# Reviewing a nanobody against a luciferase-like monooxygenase

The starting design was a 113-residue nanobody modelled against a luciferase-like monooxygenase from Actinomycetes, possibly a single domain of that protein.

Target sequence: MYSRRHIDLLRVVSADVVVAEDEATARELATGYGLWVRSIRSGEGAIPFPTPDEARAHHWSAADRELVADRTQTQFVGSPAGVADQLEVLRDATGADELLITTITHDHADRVRSYELLAEEWARR

Starting nanobody: QVQLQESGGGLVQPGGSLRLSCAASGTIDSLGLMGWYRQAPGKERELVASIFSDGTTKYAESVEGRFTISRDNVKNTLYLQMNSLKPEDTAMYYCRDIFQASWGQGTQVTVSS

Predicted complex (target, then binder):
């Protein structure tokens, strides 16, 4: 958390992330995101966040891909350093004063580990 | 994955104007945050201007008041109107989709007499 000495306008930008020790692990953890978003937007009600195997088994129509593209195209997924680099680019391009970070994964422990890894990396910058 | 193609660069005299275009294609639906960056010889790429999907813009101090970023969502095209050009604006200009970390190939702008 940081504070500003003075500010006329506070700009806050949200970012969805999945962070793991390495990029391959992060991508595995993030596999279900598109399907989860689809479940919310299709009117069928939110499903539990899928396992990677469940997500990979899903057959994507063109319409379903279009339905979730904005979310899957704006998620940052990777190592702590890689995601933090991307978040710095986002902050600079938007002029954001604060970033709101959200994470969802199948297992709660992975969600907690993700915030921890990112927070540790961000603190060093 | 979005594919980006810049155009509109060229040679122009100081005080002149150019309009850069960036055509977006591929797997795009709505572009969340787009930017123009530039890289002068021997320098790092720097942000010139950005535009968010809601129309909010941000400009580097060195170009504020002279450059205008805009987008045409029907054509999926990003623009940079550059007026009152100066020699220090000479650079390769790149279009970027910030969230996807996608870059175009670049278009050269050269400002000299």
């Amino acid at each position: 958390m940081y504070s500003r000495r003075h500010i006329d306008l506070l700009r806050v930008v949200s970012a969805d992330v999945v962070v793991a020790e390495d990029e391959a692990t992060a991508r595995e953890l993030a596999t279900g995101y598109g399907l989860w978003v689809r479940s919310i937007r299709s009117g069928e009600g939110a499903i539990p966040f899928p396992t990677p195997d469940e997500a990979r088994a899903h057959h994507w129509s063109a319409a379903d891909r279009e339905l979730v593209a904005d979310r899957t195209q704006t998620q940052f997924v990777g190592s702590p350093a890689g995601v933090a680099d991307q978040l710095e680019v986002l902050r600079d391009a938007t002029g954001a004063d604060e970033l709101l970070i959200t994470t969802i994964t199948h297992d709660h422990a992975d969600r907690v580990r993700s915030y921890e890894l990112l927070a540790e990396e961000w603190a060093r910058r | 994955q979005v594919q980006l193609q810049e155009s509109g660069g060229g040679l122009v005299q100081p005080g002149g104007s150019l309009r850069l275009s960036c055509a977006a294609s591929g797997t795009i639906d709505s572009l969340g945050l787009m930017g123009w960056y530039r890289q002068a010889p021997g320098k790092e790429r720097e942000l010139v201007a950005s535009i968010f999907s809601d129309g909010t813009t941000k400009y580097a101090e060195s170009v504020e008041g002279r450059f205008t970023i805009s987008r045409d969502n029907v054509k999926n095209t990003l623009y940079l109107q550059m007026n009152s050009l100066k020699p220090e604006d000479t650079a390769m200009y790149y279009c970027r989709d910030i969230f996807q970390a996608s870059w175009g190939q670049g278009t050269q702008v050269t400002v000299s007499s």

Numbering runs sequentially along each chain, without an antibody scheme. All structures and binding effects here came from a predictive model, and none from an experiment.

The nanobody sat against the target helix spanning Val89 to Thr94. Its framework Leu47, CDR2 Ser50 and CDR3 Ile98 gathered around target Ala93, while CDR1 Leu33 touched target Thr94 and CDR2 Lys58 lay over the helix end. In CDR3, Arg96 met target Val89, and Phe99 reached target Thr74, Phe76 and Leu90. CDR1 Asp29 lay near the like charge of target Glu66. Each variant was made from, and compared with, the working design, meaning the best one so far.

## Phe52→Trp

Phe52, in CDR2, had no consistent contact with the target. Replacing it with tryptophan was predicted to strengthen binding, and the variant became the working design. Trp52 rested against target Val13 and Thr94, suggesting that the larger indole ring spanned a gap the phenyl ring could not.

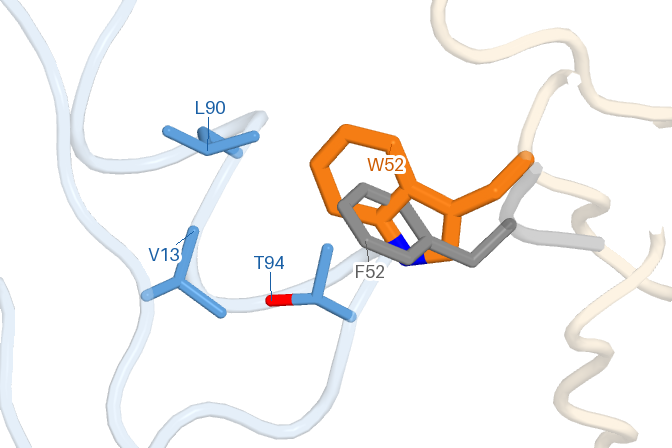
Phe52→Trp near target Val13, Leu90 and Thr94, with the old side chain gray, the new one orange and target residues blue. These views use one predicted model apiece and draw its polar contacts as dashes; a bond that most other predictions lack is treated as absent in the text.

## Lys58→His and Phe99→Leu

Lys58 lay against target Thr94 and Gly95, and Phe99 against target Thr74, Phe76 and Leu90. With histidine and leucine in their places, the variant scored about level, and the working design stood. His58 kept the lysine's partners, whereas Leu99 no longer reached Leu90. The binder's Trp52 traded target Val13 for Leu90, among other small changes that may have cancelled out.

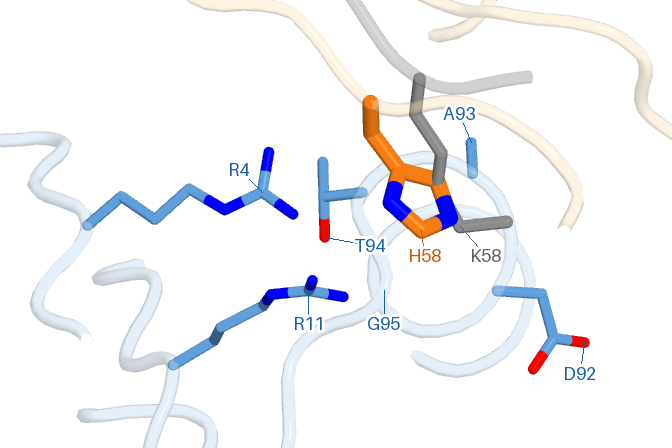
Lys58→His with target Arg4, Arg11 and Asp92 through Gly95.

## Gln100→Arg

CDR3 Gln100 formed a hydrogen bond with target Gln73. The arginine variant was inferior by the score and was dropped. Arg100 retained that bond and also lay against Gln73, so the contacts did not explain the decline.

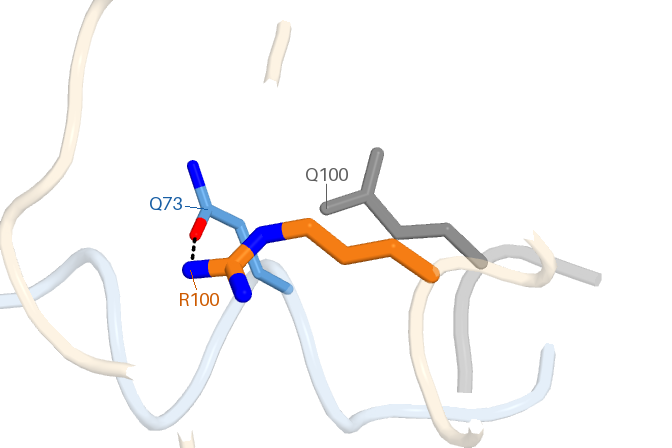
Gln100→Arg beside target Gln73.

## Phe99→Leu

Here leucine alone replaced the ring that touched target Thr74, Phe76 and Leu90. Predicted binding was essentially unchanged, and phenylalanine stayed. The nanobody shifted, bringing Leu99 against target Phe76, Gln86 and Val89 and letting its Trp52 hydrogen-bond to the backbone of target Ser14. A smaller hydrophobic residue seemed acceptable, though in a different pose.

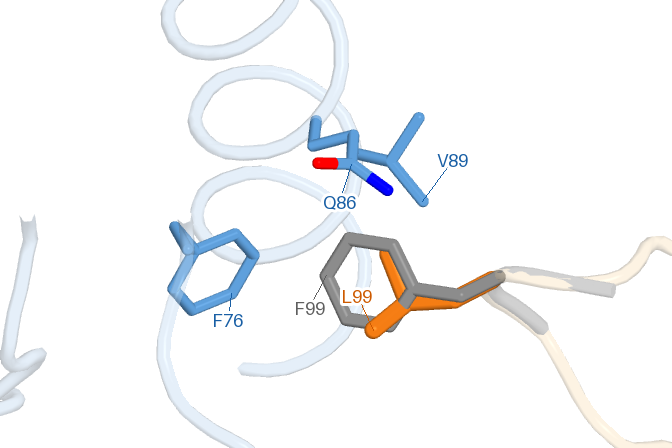
Phe99→Leu with target Phe76, Gln86 and Val89, the old binder superimposed on the new pose.

## Ser30→Arg and Phe99→Arg

CDR1 Ser30 touched target Asp70, while Phe99 occupied the largely nonpolar patch around target Phe76. Changing both to arginine scored far below the working design, and the model could not place the nanobody reliably. Burying a charge at position 99 was a plausible cause, but neither mutation was tested alone.

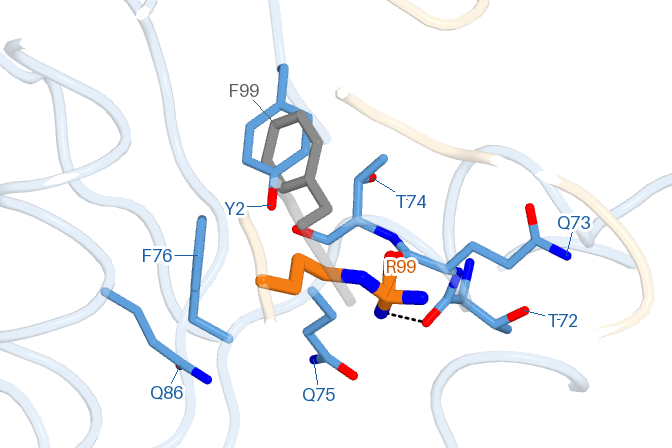
Phe99→Arg with target Tyr2, Thr72 through Phe76, and Gln86.

## Ala101→Arg

Ala101, in CDR3, made no lasting target contact. Arginine there was predicted to weaken binding and was not kept. It reached target Gln86, but the binder's Ser30 left target Asp70 and its Trp52 left target Val13. Accommodating the long side chain may have cost more than it returned.

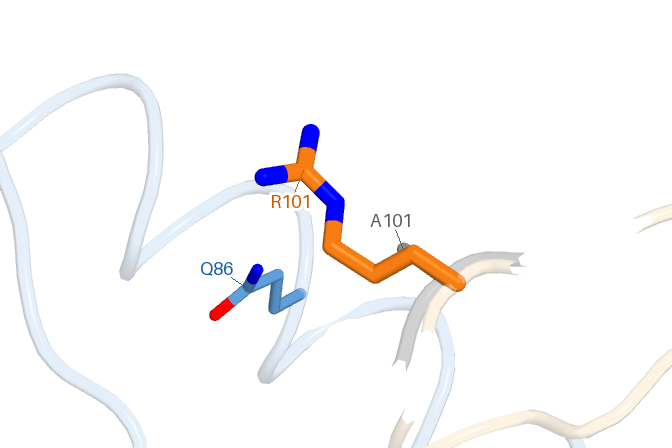
Ala101→Arg beside target Gln86.

## Arg96→Tyr and Phe99→Leu

This variant altered two CDR3 residues: Arg96, which touched target Val89, and Phe99, on target Thr74, Phe76 and Leu90. It was far inferior by the score and was discarded, with no dependable binding arrangement. Since Phe99→Leu alone had been neutral, suspicion fell on Tyr96 or the combination, perhaps through a change in loop shape.

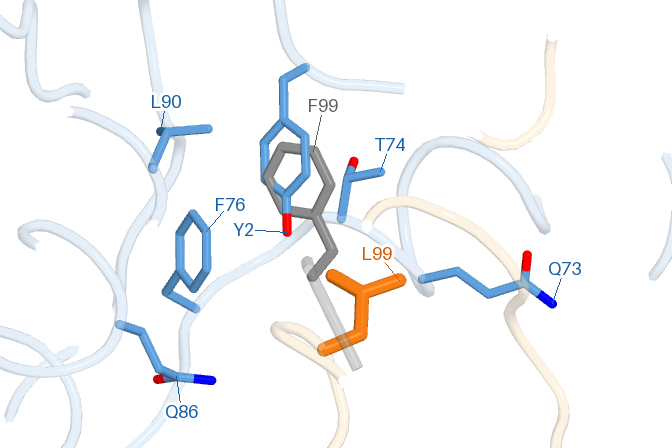
Phe99→Leu with target Tyr2, Gln73, Thr74, Phe76, Gln86 and Leu90.

## Ser50→Ala

Ser50 hydrogen-bonded to the backbone of target Ala93. Alanine, which lacks only the hydroxyl, was predicted to weaken binding sharply, so serine remained. The model no longer settled on a pose, suggesting that this bond helped fix the nanobody on the helix.

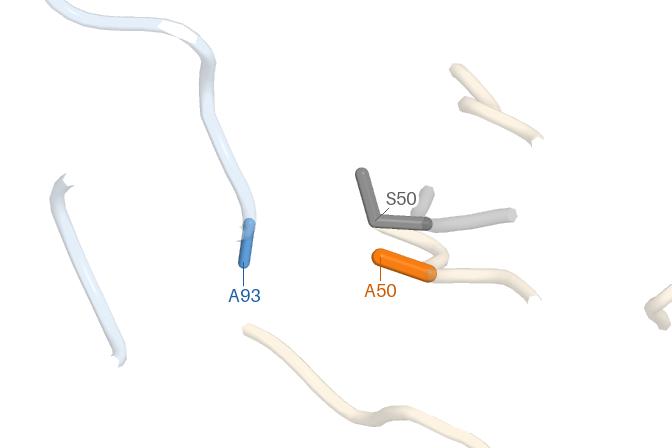
Ser50→Ala beside target Ala93.

## Gln100→His

Histidine was next tried in place of the glutamine bonded to target Gln73. The variant scored far below the working design and was set aside. His100 lay against Gln73 and bonded to its backbone. A shorter, stiffer side chain may have strained the loop, though the contacts hardly accounted for so large a drop.

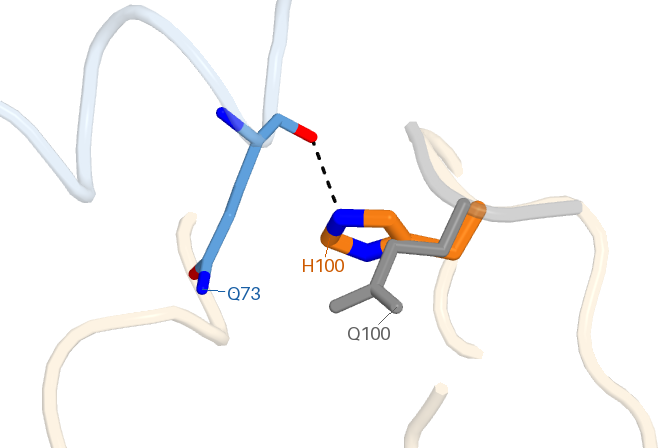
Gln100→His beside target Gln73.

## Lys58→Phe and Gln100→Arg

Lys58 covered target Thr94 and Gly95, and Gln100 bonded to target Gln73. The double mutant was superior by the score, and both mutations entered the working design. The new residues kept those same partners, and the binder's Trp52 gained target Leu90.

A flat ring plausibly suited the surface over Gly95, which has no side chain. Arg100 alone had scored lower, pointing to Phe58 or the pairing, but Phe58 was never introduced by itself.

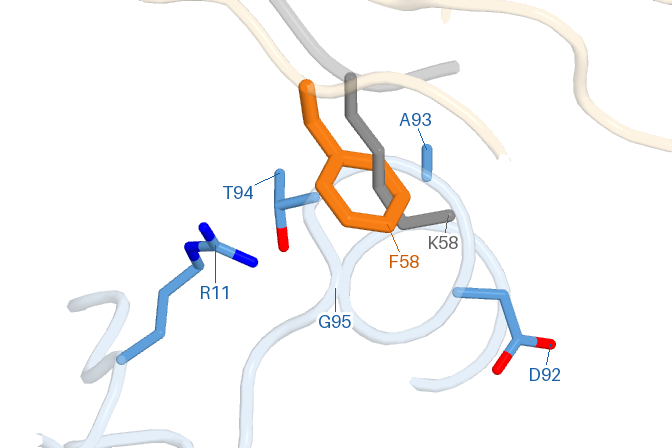
Lys58→Phe with target Arg11 and Asp92 through Gly95.

## Ala101→Arg with Phe58 and Arg100 present

Ala101 still had no steady partner when arginine was tried in this background. The variant scored below the working design, which kept its alanine. Arg101 again touched target Gln86, this time without evident losses elsewhere, leaving the penalty unexplained by contacts.

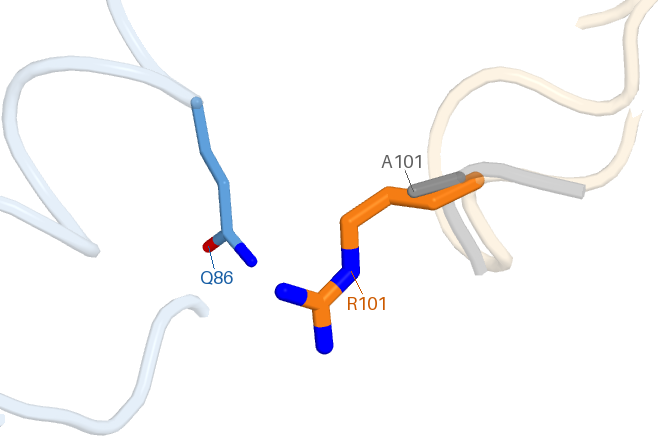
Ala101→Arg next to target Gln86.

## Asp29→Gly and Leu33→Met

In CDR1, Asp29 now rested on target Ala69 and Leu33 on target Thr94. Mutating the pair was predicted to weaken binding greatly, and neither change was retained. Met33 spread across target Leu90, Ala93 and Thr94, and the Gly29 backbone bonded to target Gln73. However, the binder's Arg100 lost its bond to Gln73, and its Ser30 left target Ala69. A looser loop or a crowding methionine could have been responsible.

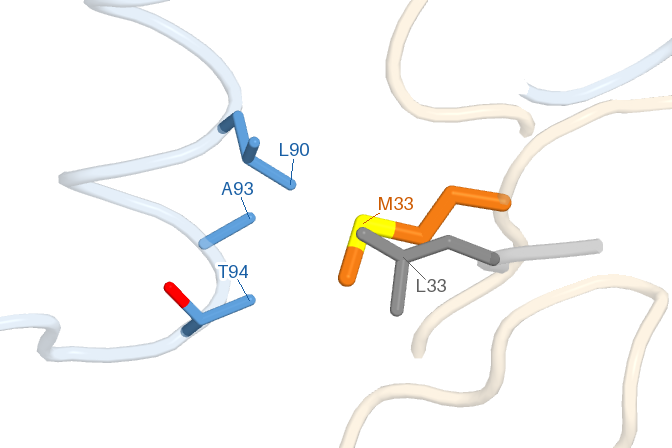
Leu33→Met with target Leu90, Ala93 and Thr94.

## Phe99→Asn

Phe99 still bridged target Thr74, Phe76 and Leu90. Asparagine proved inferior by the score and was not adopted. It touched only Thr74, giving up both hydrophobic partners. Together with the neutral leucine result, this suggested that nonpolar bulk mattered more here than aromaticity.

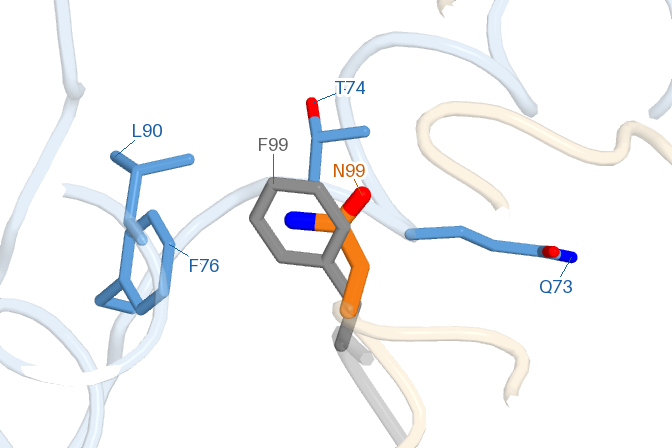
Phe99→Asn with target Gln73, Thr74, Phe76 and Leu90.

## Ser50→Gly

Glycine removed the side chain that bonded to the backbone of target Ala93. This variant fell far below the working design in score and was dropped, its placement on the target uncertain. With alanine faring similarly, small size was apparently insufficient, and the hydroxyl was the likely requirement.

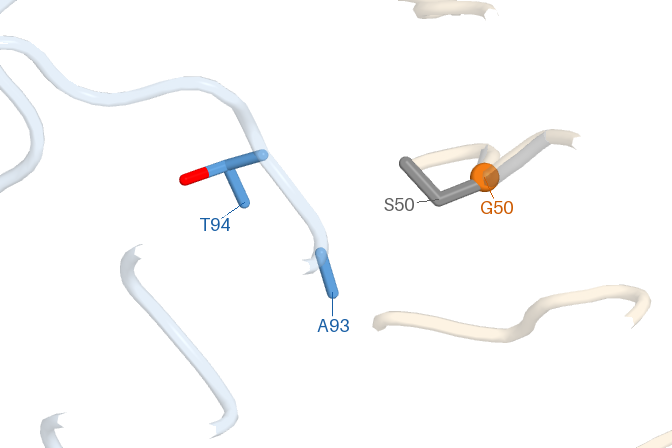
Ser50→Gly with target Ala93 and Thr94, the variant superimposed on the earlier design's pose.

## Gly32→Lys

Gly32, in CDR1, had no regular contact with the target. Lysine was predicted to strengthen binding and joined the working design. Lys32 lay against target Thr74. The binder's Thr56, Ile98 and Arg100 also gained packing against target Tyr2, Ala93 and Gln73 respectively, while its Trp52 left target Leu90. No salt bridge appeared, so the benefit more likely came from filling space or steadying the loop.

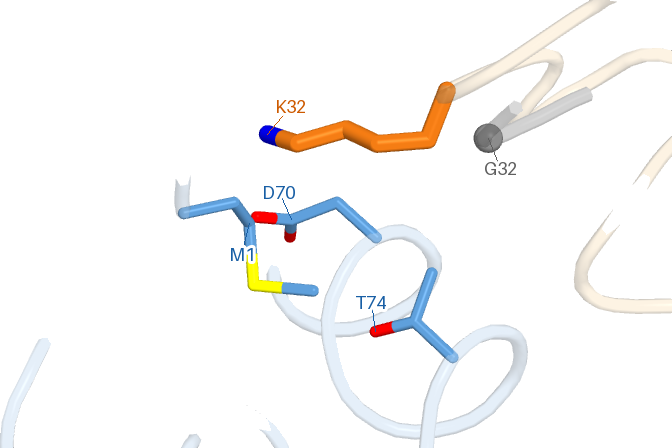
Gly32→Lys with target Met1, Asp70 and Thr74.

## Phe58→Leu

By now Phe58 covered target Arg11, Ala93, Thr94 and Gly95. The leucine variant scored lower, so phenylalanine stayed. The nanobody moved, and Leu58 exchanged Arg11 and Gly95 for target Tyr2 and Arg4. The binder's Ser30 lost target Ala69 and Gln73, and its Trp52 lost Tyr2. A branched side chain seemed a poorer match for this surface than a broad ring.

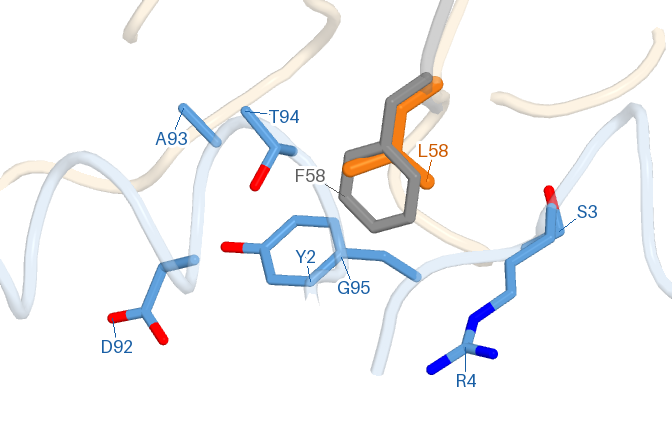
Phe58→Leu with target Tyr2 through Arg4 and Asp92 through Gly95.

## Trp52→Met

Trp52 had come to touch target Met1, Tyr2, Val13 and Thr94. Methionine was predicted to weaken binding severely and was rejected. No trustworthy pose emerged. As tryptophan had also outscored phenylalanine, the site probably called for the breadth of the indole rather than hydrophobicity alone.

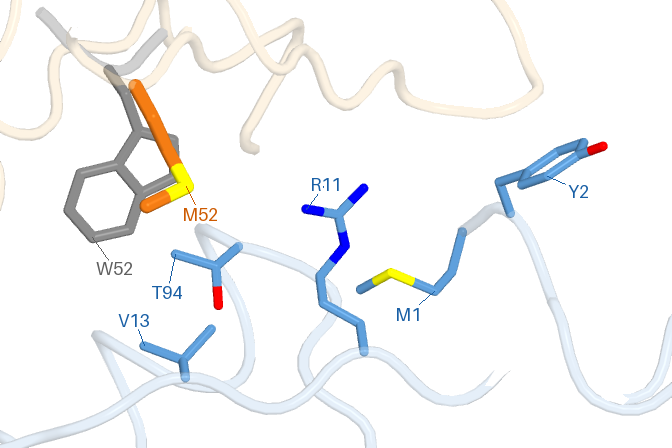
Trp52→Met with target Met1, Tyr2, Arg11, Val13 and Thr94.

## The resulting design

The best design carried Gly32→Lys, Phe52→Trp, Lys58→Phe and Gln100→Arg. It scored far above the start, and its interface was modelled with confidence.

Final nanobody: QVQLQESGGGLVQPGGSLRLSCAASGTIDSLKLMGWYRQAPGKERELVASIWSDGTTFYAESVEGRFTISRDNVKNTLYLQMNSLKPEDTAMYYCRDIFRASWGQGTQVTVSS

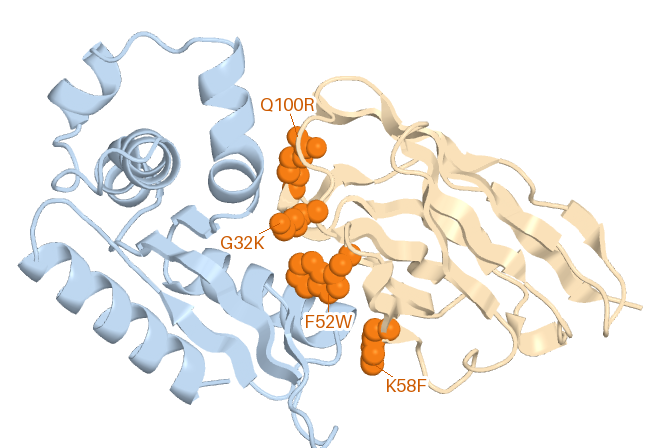
The whole final complex, with the target pale blue, the binder pale orange and side chains that differ from the start as orange spheres.

## What this target wants

The predictions favored a binder centered on target Ala93 and Thr94, with Ser50 bonding to the Ala93 backbone and Leu33, Leu47 and Ile98 packed nearby. They favored tryptophan at binder position 52, reaching target Met1, Tyr2 and Val13, and phenylalanine at 58, over target Arg11 and Gly95. Position 99 suited a sizeable hydrophobic residue facing target Phe76 and Leu90.

Along the neighboring helix, the binder's Asp29, Ser30 and Arg100 met target Gln73, and Lys32 added packing on target Thr74. Arg100 was favored only when introduced alongside Phe58.

The predictions argued against removing the Ser50 hydroxyl, shrinking the rings at 52 or 58, and placing asparagine at 99, histidine at 100 or arginine at 101. The losses involving binder positions 29, 30, 33 and 96 all came from double mutants, so those positions still need testing singly.